# Swapping side chains on a minibinder for a sugar transporter

The target is a sugar transporter from the TACK group, or possibly one domain of it.

Target sequence: MTWEERQRIIEEIVQELNKREEIVLAVLHGGFLTSQVFRDIDIAVYTEHTVPPQQEPQYIDELREQLEKKIKQPVDIQLLDYAPPTFQQKALQGKILIERKPGIRAILLHHAKEEVRRLNKVRSL

Starting binder sequence: MTLTVEVEADGKKAKAKVSVPESAERIRAAAELQLAGGDIISVFAHMYRDTVSVFVYDGKTLAKASFLLEKGETVTVDLEVNGRPVRVTVRRD

None of these binders has been made or tested, so every structure and binding effect here is a computed prediction.

## The face of the binder's sheet

The first step is p.Arg26Gln/p.Leu62Ile/p.Lys64Glu. Its predicted binding falls far behind that of the working design, meaning the best binder so far, here the starting sequence. The swaps remove the partners for two salt bridges: binder Arg26 on strand 3 pairs with target Asp76, and binder Lys64 on strand 6 with target Glu115. Losing that charge pairing is a plausible cause, but the variant has no reliable pose to inspect, and the swaps are dropped.

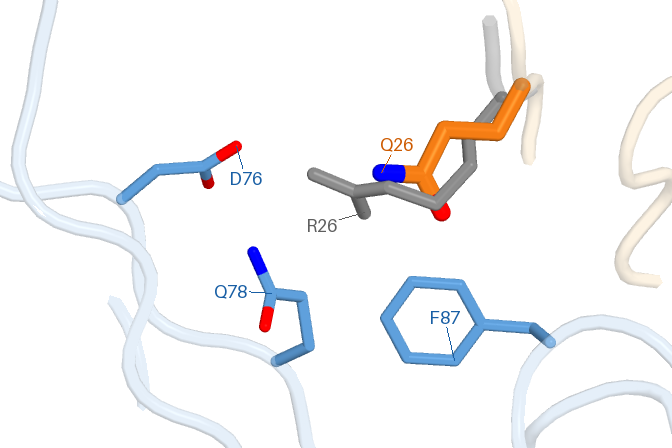
The p.Arg26Gln swap is overlaid on the working design's pose, with the old side chain in gray, the new one in orange, and target Asp76, Gln78 and Phe87 in blue. In every panel, a dashed line is a polar contact in that particular model; a bond that most other predictions lack is treated as absent in the text.

With p.Phe44Leu/p.Met47Ala/p.Phe55Met in place, the binder is predicted to underperform the working design. On strands 4 and 5, binder Leu44 keeps target Pro53 but lets go of Gln54, while binder Met55 still rests on target Tyr82. Elsewhere, some contacts form, but polar links to the target's Tyr82 backbone and Glu115 disappear. Trading flat rings for aliphatic chains may shift how the sheet sits.

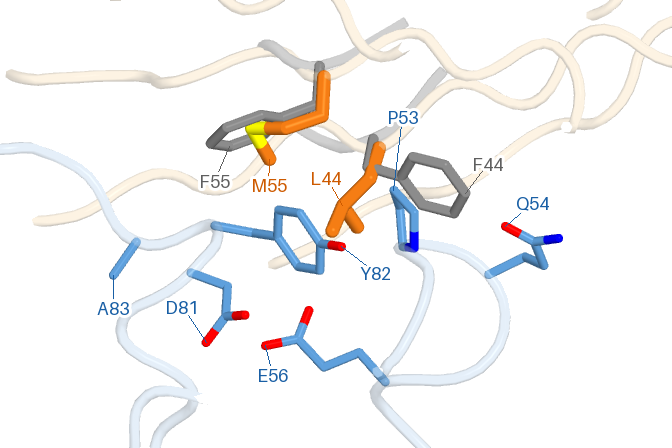
The swaps p.Phe44Leu/p.Phe55Met appear with target Pro53, Gln54 and Tyr82.

Introducing p.Arg28Trp sharply lowers predicted affinity relative to the working design. Binder Arg28, on strand 3, only grazes target Glu56 and Ile60, and the variant cannot be placed with confidence, so the contacts explain little. A flexible positive side chain may suit the nearby glutamate better than a bulky ring does.

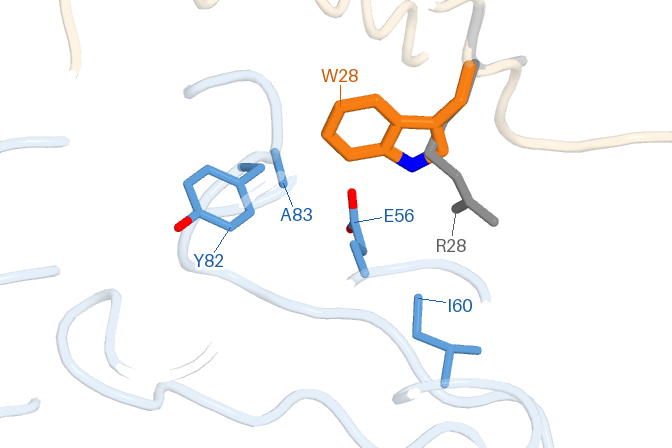
The p.Arg28Trp swap is overlaid on the working design's pose near target Glu56 and Ile60.

Comparing p.Arg26Thr/p.Tyr57Ile/p.Leu62Asn with the working design gives the working design a large advantage in computed binding. Binder Thr26 loses both the salt bridge to target Asp76 and the packing against target Phe87, probably because it lacks arginine's reach. On strand 5, binder Ile57 holds target Pro53 but loses Gln54, and binder Asn62 finds no lasting partner. Any of these swaps could contribute.

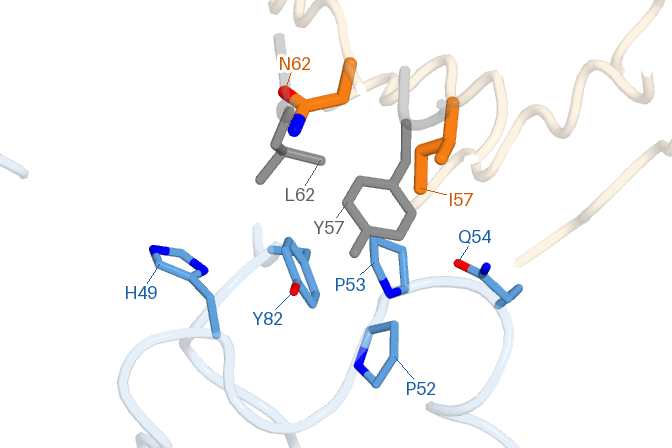
The swaps p.Tyr57Ile/p.Leu62Asn appear with target His49, Pro53, Gln54 and Tyr82.

In the modelled complex, the p.Phe44Tyr/p.Tyr48Asn/p.Leu62Phe variant binds far less favorably than the working design. Binder Tyr48, on strand 4, lies across target Pro84, Thr86 and Phe87, a patch that a small polar asparagine is unlikely to cover. With no dependable pose and several swaps at once, that remains an inference.

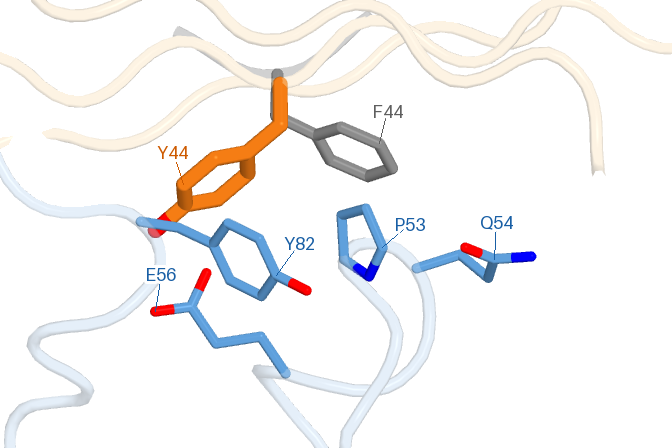
The p.Phe44Tyr swap is overlaid on the working design's pose beside target Pro53, Gln54, Glu56 and Tyr82.

## Strand 6 and the region around target Pro84

Next comes p.Phe67Val, and the resulting binder is predicted to be about as tight as the working design. Both side chains at this strand 6 position merely brush target Leu119, so the ring seems to add little. Binder Arg28 gains a hydrogen bond to the backbone of target Pro53, but a tie is not carried forward.

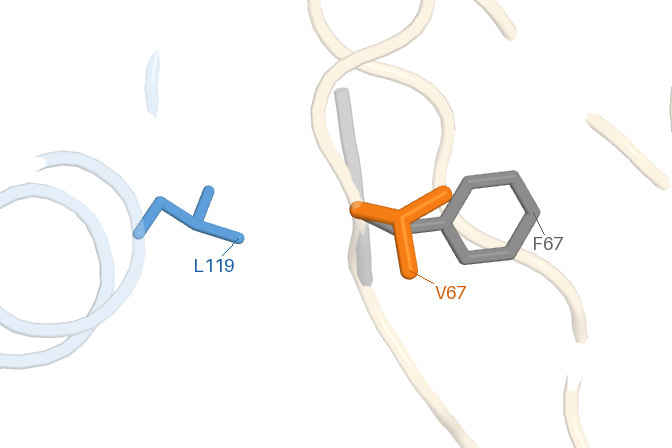
The p.Phe67Val swap appears beside target Leu119.

Predicted binding by the p.His46Lys/p.Leu62Phe/p.Val77Leu variant trails that of the working design by a wide margin. Binder His46, on strand 4, hydrogen bonds to the backbone of target Tyr82 and nestles against Ala83 and Pro84. Lysine keeps only Pro84 of these and pairs with target Glu56, while binder Thr51 loses its hold on target Pro84 and Thr86. Binder Phe62 meets target His49, apparently without making up the difference, and binder Leu77 makes no steady contact.

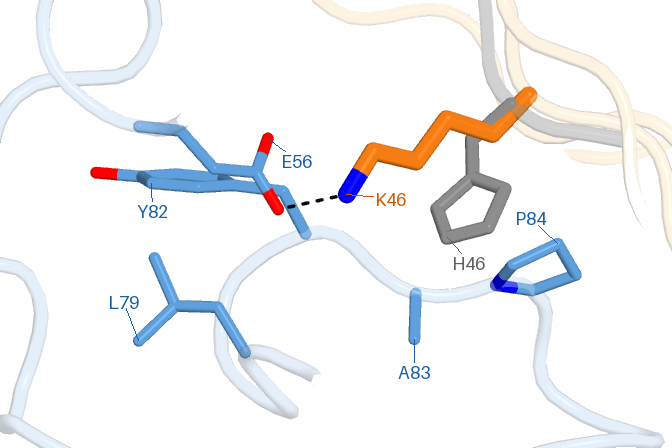
The p.His46Lys swap appears with target Glu56, Tyr82, Ala83 and Pro84.

Carrying p.Arg28Glu/p.Asp50Glu/p.Glu70His, the binder is expected to perform far below the working design. No trustworthy pose emerges, but charge suggests two explanations. Binder Glu28 would put an acid near target Glu56, and replacing Glu70 in a binder loop removes a salt bridge to target Arg123.

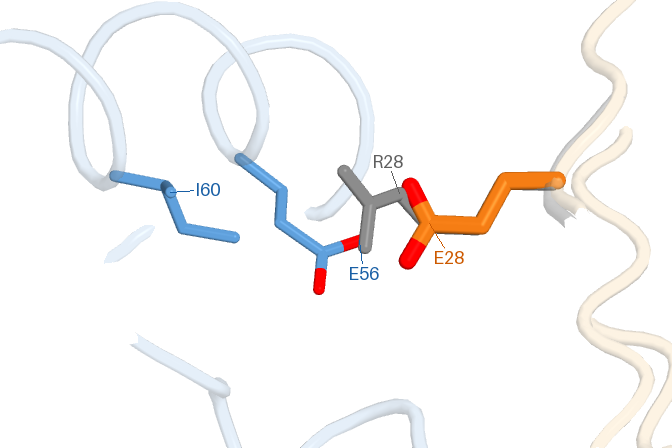
The p.Arg28Glu swap is overlaid on the working design's pose near target Glu56 and Ile60.

Introducing p.Phe44Trp/p.Phe55Val/p.Leu62Glu leaves computed affinity far below the working design's. Binder Trp44 and Val55 both touch target Pro53, and Val55 retains target Tyr82, while binder Glu62 stays at the fringe. However, binder His46 loses its hydrogen bond to the target backbone, and binder Lys64 and Ser66 lose their bonds to target Glu115. Resizing side chains on one part of the sheet may misalign polar contacts on another.

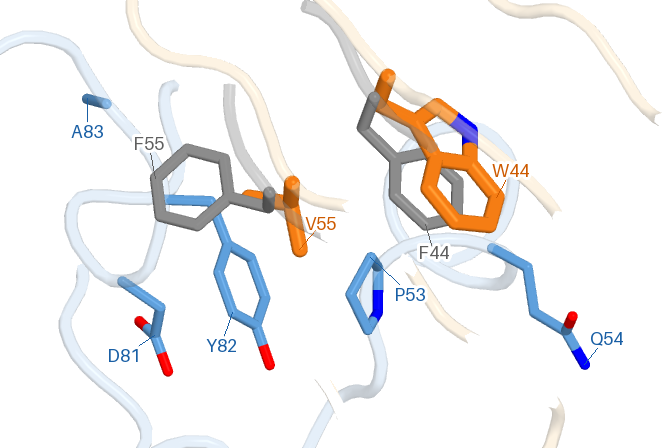
The swaps p.Phe44Trp/p.Phe55Val appear with target Pro53, Gln54 and Tyr82.

## Near target Glu115 and Glu56

Setting p.Ser66Asp against the working design gives roughly a tie in predicted binding. Binder Asp66 still sits on target Pro85, but it trades serine's hydrogen bond to target Glu115 for a close approach of like charges. The salt bridge from binder Lys64 also goes. The contacts do not explain why this costs so little, and serine stays.

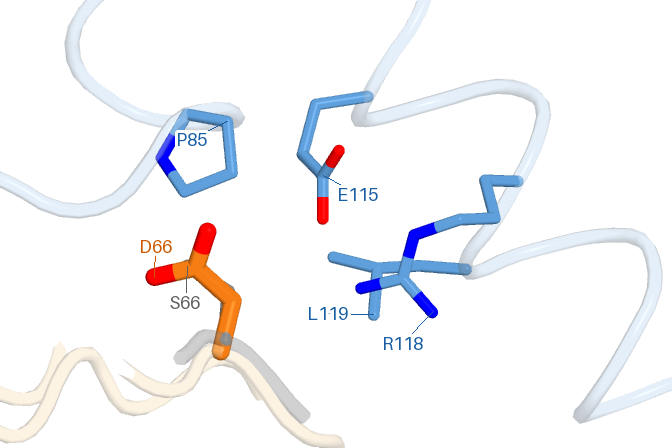
The p.Ser66Asp swap appears with target Pro85, Glu115, Arg118 and Leu119.

Modelled with the target, the p.His46Asp variant binds less favorably than the working design. Binder Asp46 keeps target Pro84 but loses the bond to the Tyr82 backbone and brings a negative charge close to target Glu56. Binder Arg26 also parts from target Asp76. Repulsion and lost contacts probably both matter.

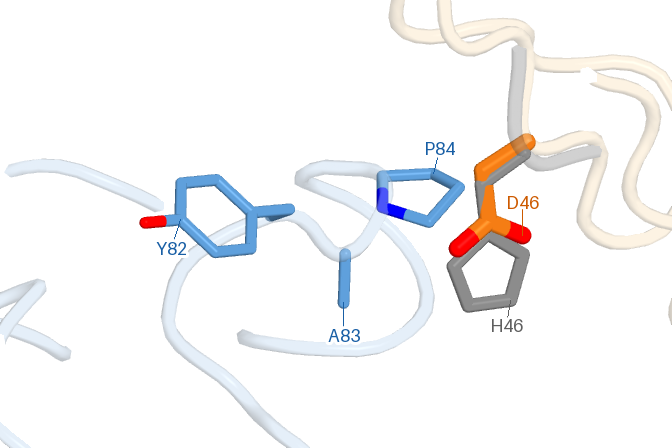
The p.His46Asp swap appears with target Tyr82, Ala83 and Pro84.

The next step tests p.Lys64Glu alone, and the result is predicted to be a much looser binder than the working design. The variant has no convincing pose. Since p.Ser66Asp loses the same salt bridge to target Glu115 at little cost, the likelier problem is a negative charge at this particular binder position. This swap could by itself account for the first step's result.

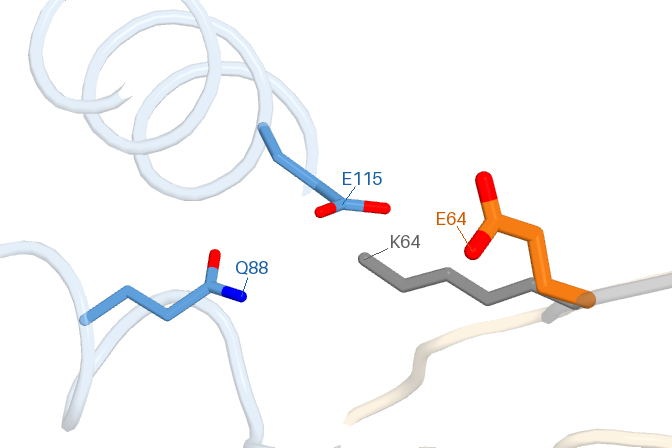
The p.Lys64Glu swap is overlaid on the working design's pose beside target Gln88 and Glu115.

Computed binding by the p.Phe44Tyr/p.Ser66Thr/p.Phe67Ile variant lags far behind that of the working design. Locally there are gains: binder Tyr44 hydrogen bonds to target Glu56, and binder Thr66 keeps the bond to target Glu115 while reaching Leu119. But binder Ile67 makes no lasting contact, binder Thr51 loses target Thr86, and binder Ser53 loses target Pro84. The new contacts may come at the expense of a snug central fit.

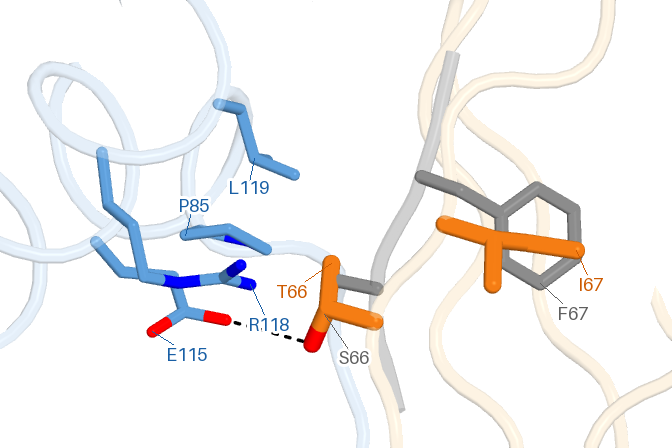
The swaps p.Ser66Thr/p.Phe67Ile appear with target Pro85, Glu115, Arg118 and Leu119.

With p.His46Lys alone in place, the binder is predicted to fall far short of the working design. Lysine again pairs with target Glu56, and although it touches target Tyr82, it gives up the backbone bond there and the packing on Ala83 and Pro84. Binder Ser53 and Ser66 lose contacts too. Both charged replacements tried at binder position 46 fare poorly, which suggests that a ring's fit matters more here than a salt bridge.

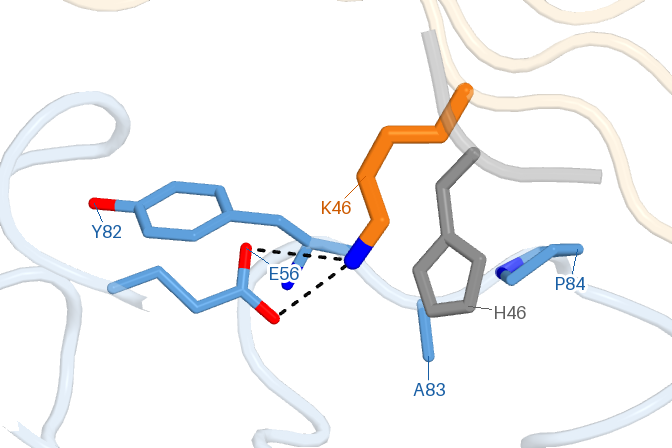
The lone p.His46Lys swap appears with target Glu56, Tyr82, Ala83 and Pro84.

Introducing p.Phe44Val/p.His46Phe/p.Lys64Asn leaves predicted affinity about level with the working design's, so the swaps are not kept. Binder Phe46 holds a ring against target Pro84, and binder Val44 still meets target Pro53. Binder Asn64 loses target Glu115 but adds no negative charge. New hydrogen bonds, from binder Arg28 to the backbone of target Pro53 and from the binder's Ser66 backbone to target Arg118, may offset the losses.

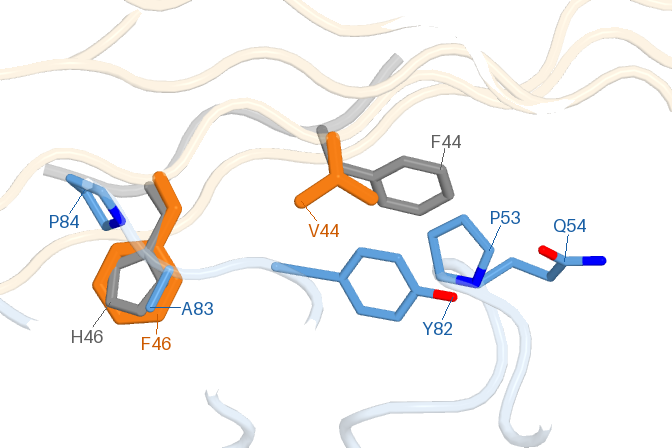
The swaps p.Phe44Val/p.His46Phe appear with target Pro53, Gln54, Tyr82 and Pro84.

## The target helices bearing Gln54 and Leu119

Weighing p.Tyr57Trp against the working design, the advantage in predicted binding goes to the variant. Binder Tyr57 lies against target Pro53 and Gln54, whereas tryptophan keeps the proline contact and hydrogen bonds to the glutamine. An indole offers both a broad face and an NH donor, which probably suits these neighbors. The variant becomes the working design.

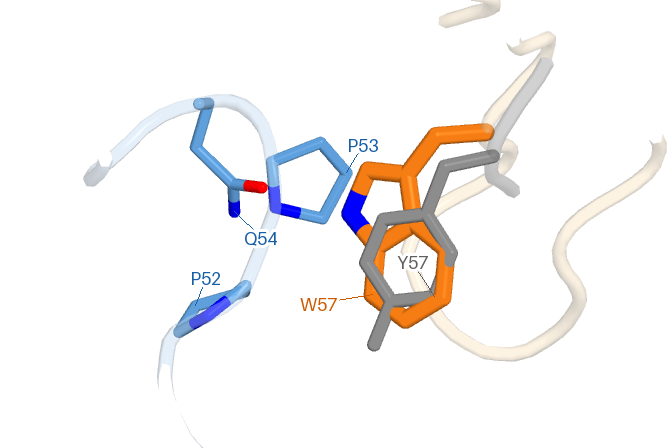
The p.Tyr57Trp swap appears with target Pro52, Pro53 and Gln54.

In the modelled complex, adding p.Phe44Asn/p.Arg49Tyr/p.Leu68Tyr makes binding more favorable than for the Trp57 working design. Binder Asn44 stays against target Pro53 and adds a hydrogen bond to its backbone, something phenylalanine's side chain cannot do. On strand 6, binder Tyr68 preserves leucine's packing on target Leu119 and Arg123 and gains a hydrogen bond to Asn120.

Binder Tyr49, in a loop, has no lasting target contact, just like the arginine it replaces. Its neighbor Asp50 gains a salt bridge to target Arg123, while binder Arg28 loses one to target Glu56. No single swap can take the credit, and all three are kept.

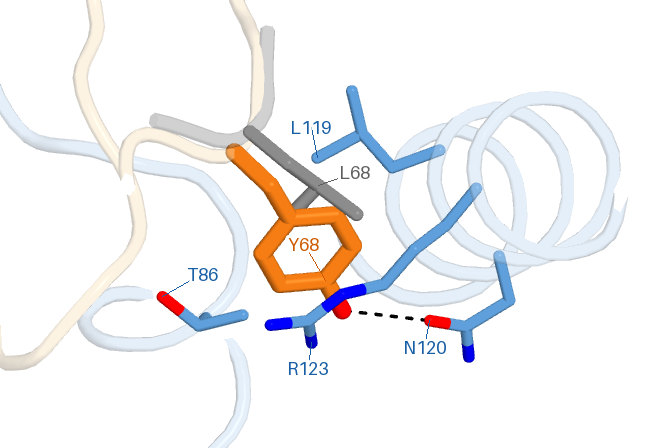
The p.Leu68Tyr swap appears with target Thr86, Leu119, Asn120 and Arg123.

## The whole interface

The best design overall carries p.Phe44Asn/p.Arg49Tyr/p.Tyr57Trp/p.Leu68Tyr. Its interface is modelled with confidence, and it is predicted to bind far better than the starting binder.

Final sequence: MTLTVEVEADGKKAKAKVSVPESAERIRAAAELQLAGGDIISVNAHMYYDTVSVFVWDGKTLAKASFYLEKGETVTVDLEVNGRPVRVTVRRD

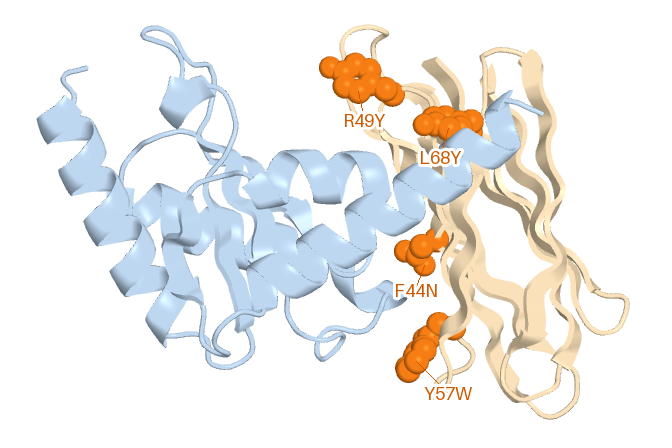
The final complex shows the target in pale blue and the binder in pale orange, with the side chains from p.Phe44Asn/p.Arg49Tyr/p.Tyr57Trp/p.Leu68Tyr as orange spheres.

The predictions favor a sheet that fits closely over the target's stretch from Tyr82 to Phe87. In the best binder, rings at His46, Tyr48 and Phe55 cover it alongside the small, polar Thr51 and Ser53. The evidence is most direct for binder position 46, where histidine supplies both packing and a bond to the target backbone.

On either side, the predictions favor side chains that preserve packing and add a hydrogen bond. Binder Trp57 shows this on its own, while Asn44 and Tyr68 are supported only as part of a group. The best design also pairs binder Arg26 with target Asp76, binder Lys64 with target Glu115, and binder Asp50 and Glu70 with target Arg123, though the Lys64 bridge appears dispensable.

On the binder, the predictions argue against glutamate at 64, lysine or aspartate at 46, and tryptophan at 28. Larger rings at 44 and replacements for Arg26 also fare poorly, although they are tried only alongside other swaps. A new salt bridge or hydrogen bond is unlikely to help predicted binding if it loosens the fit around target Pro84 and Thr86.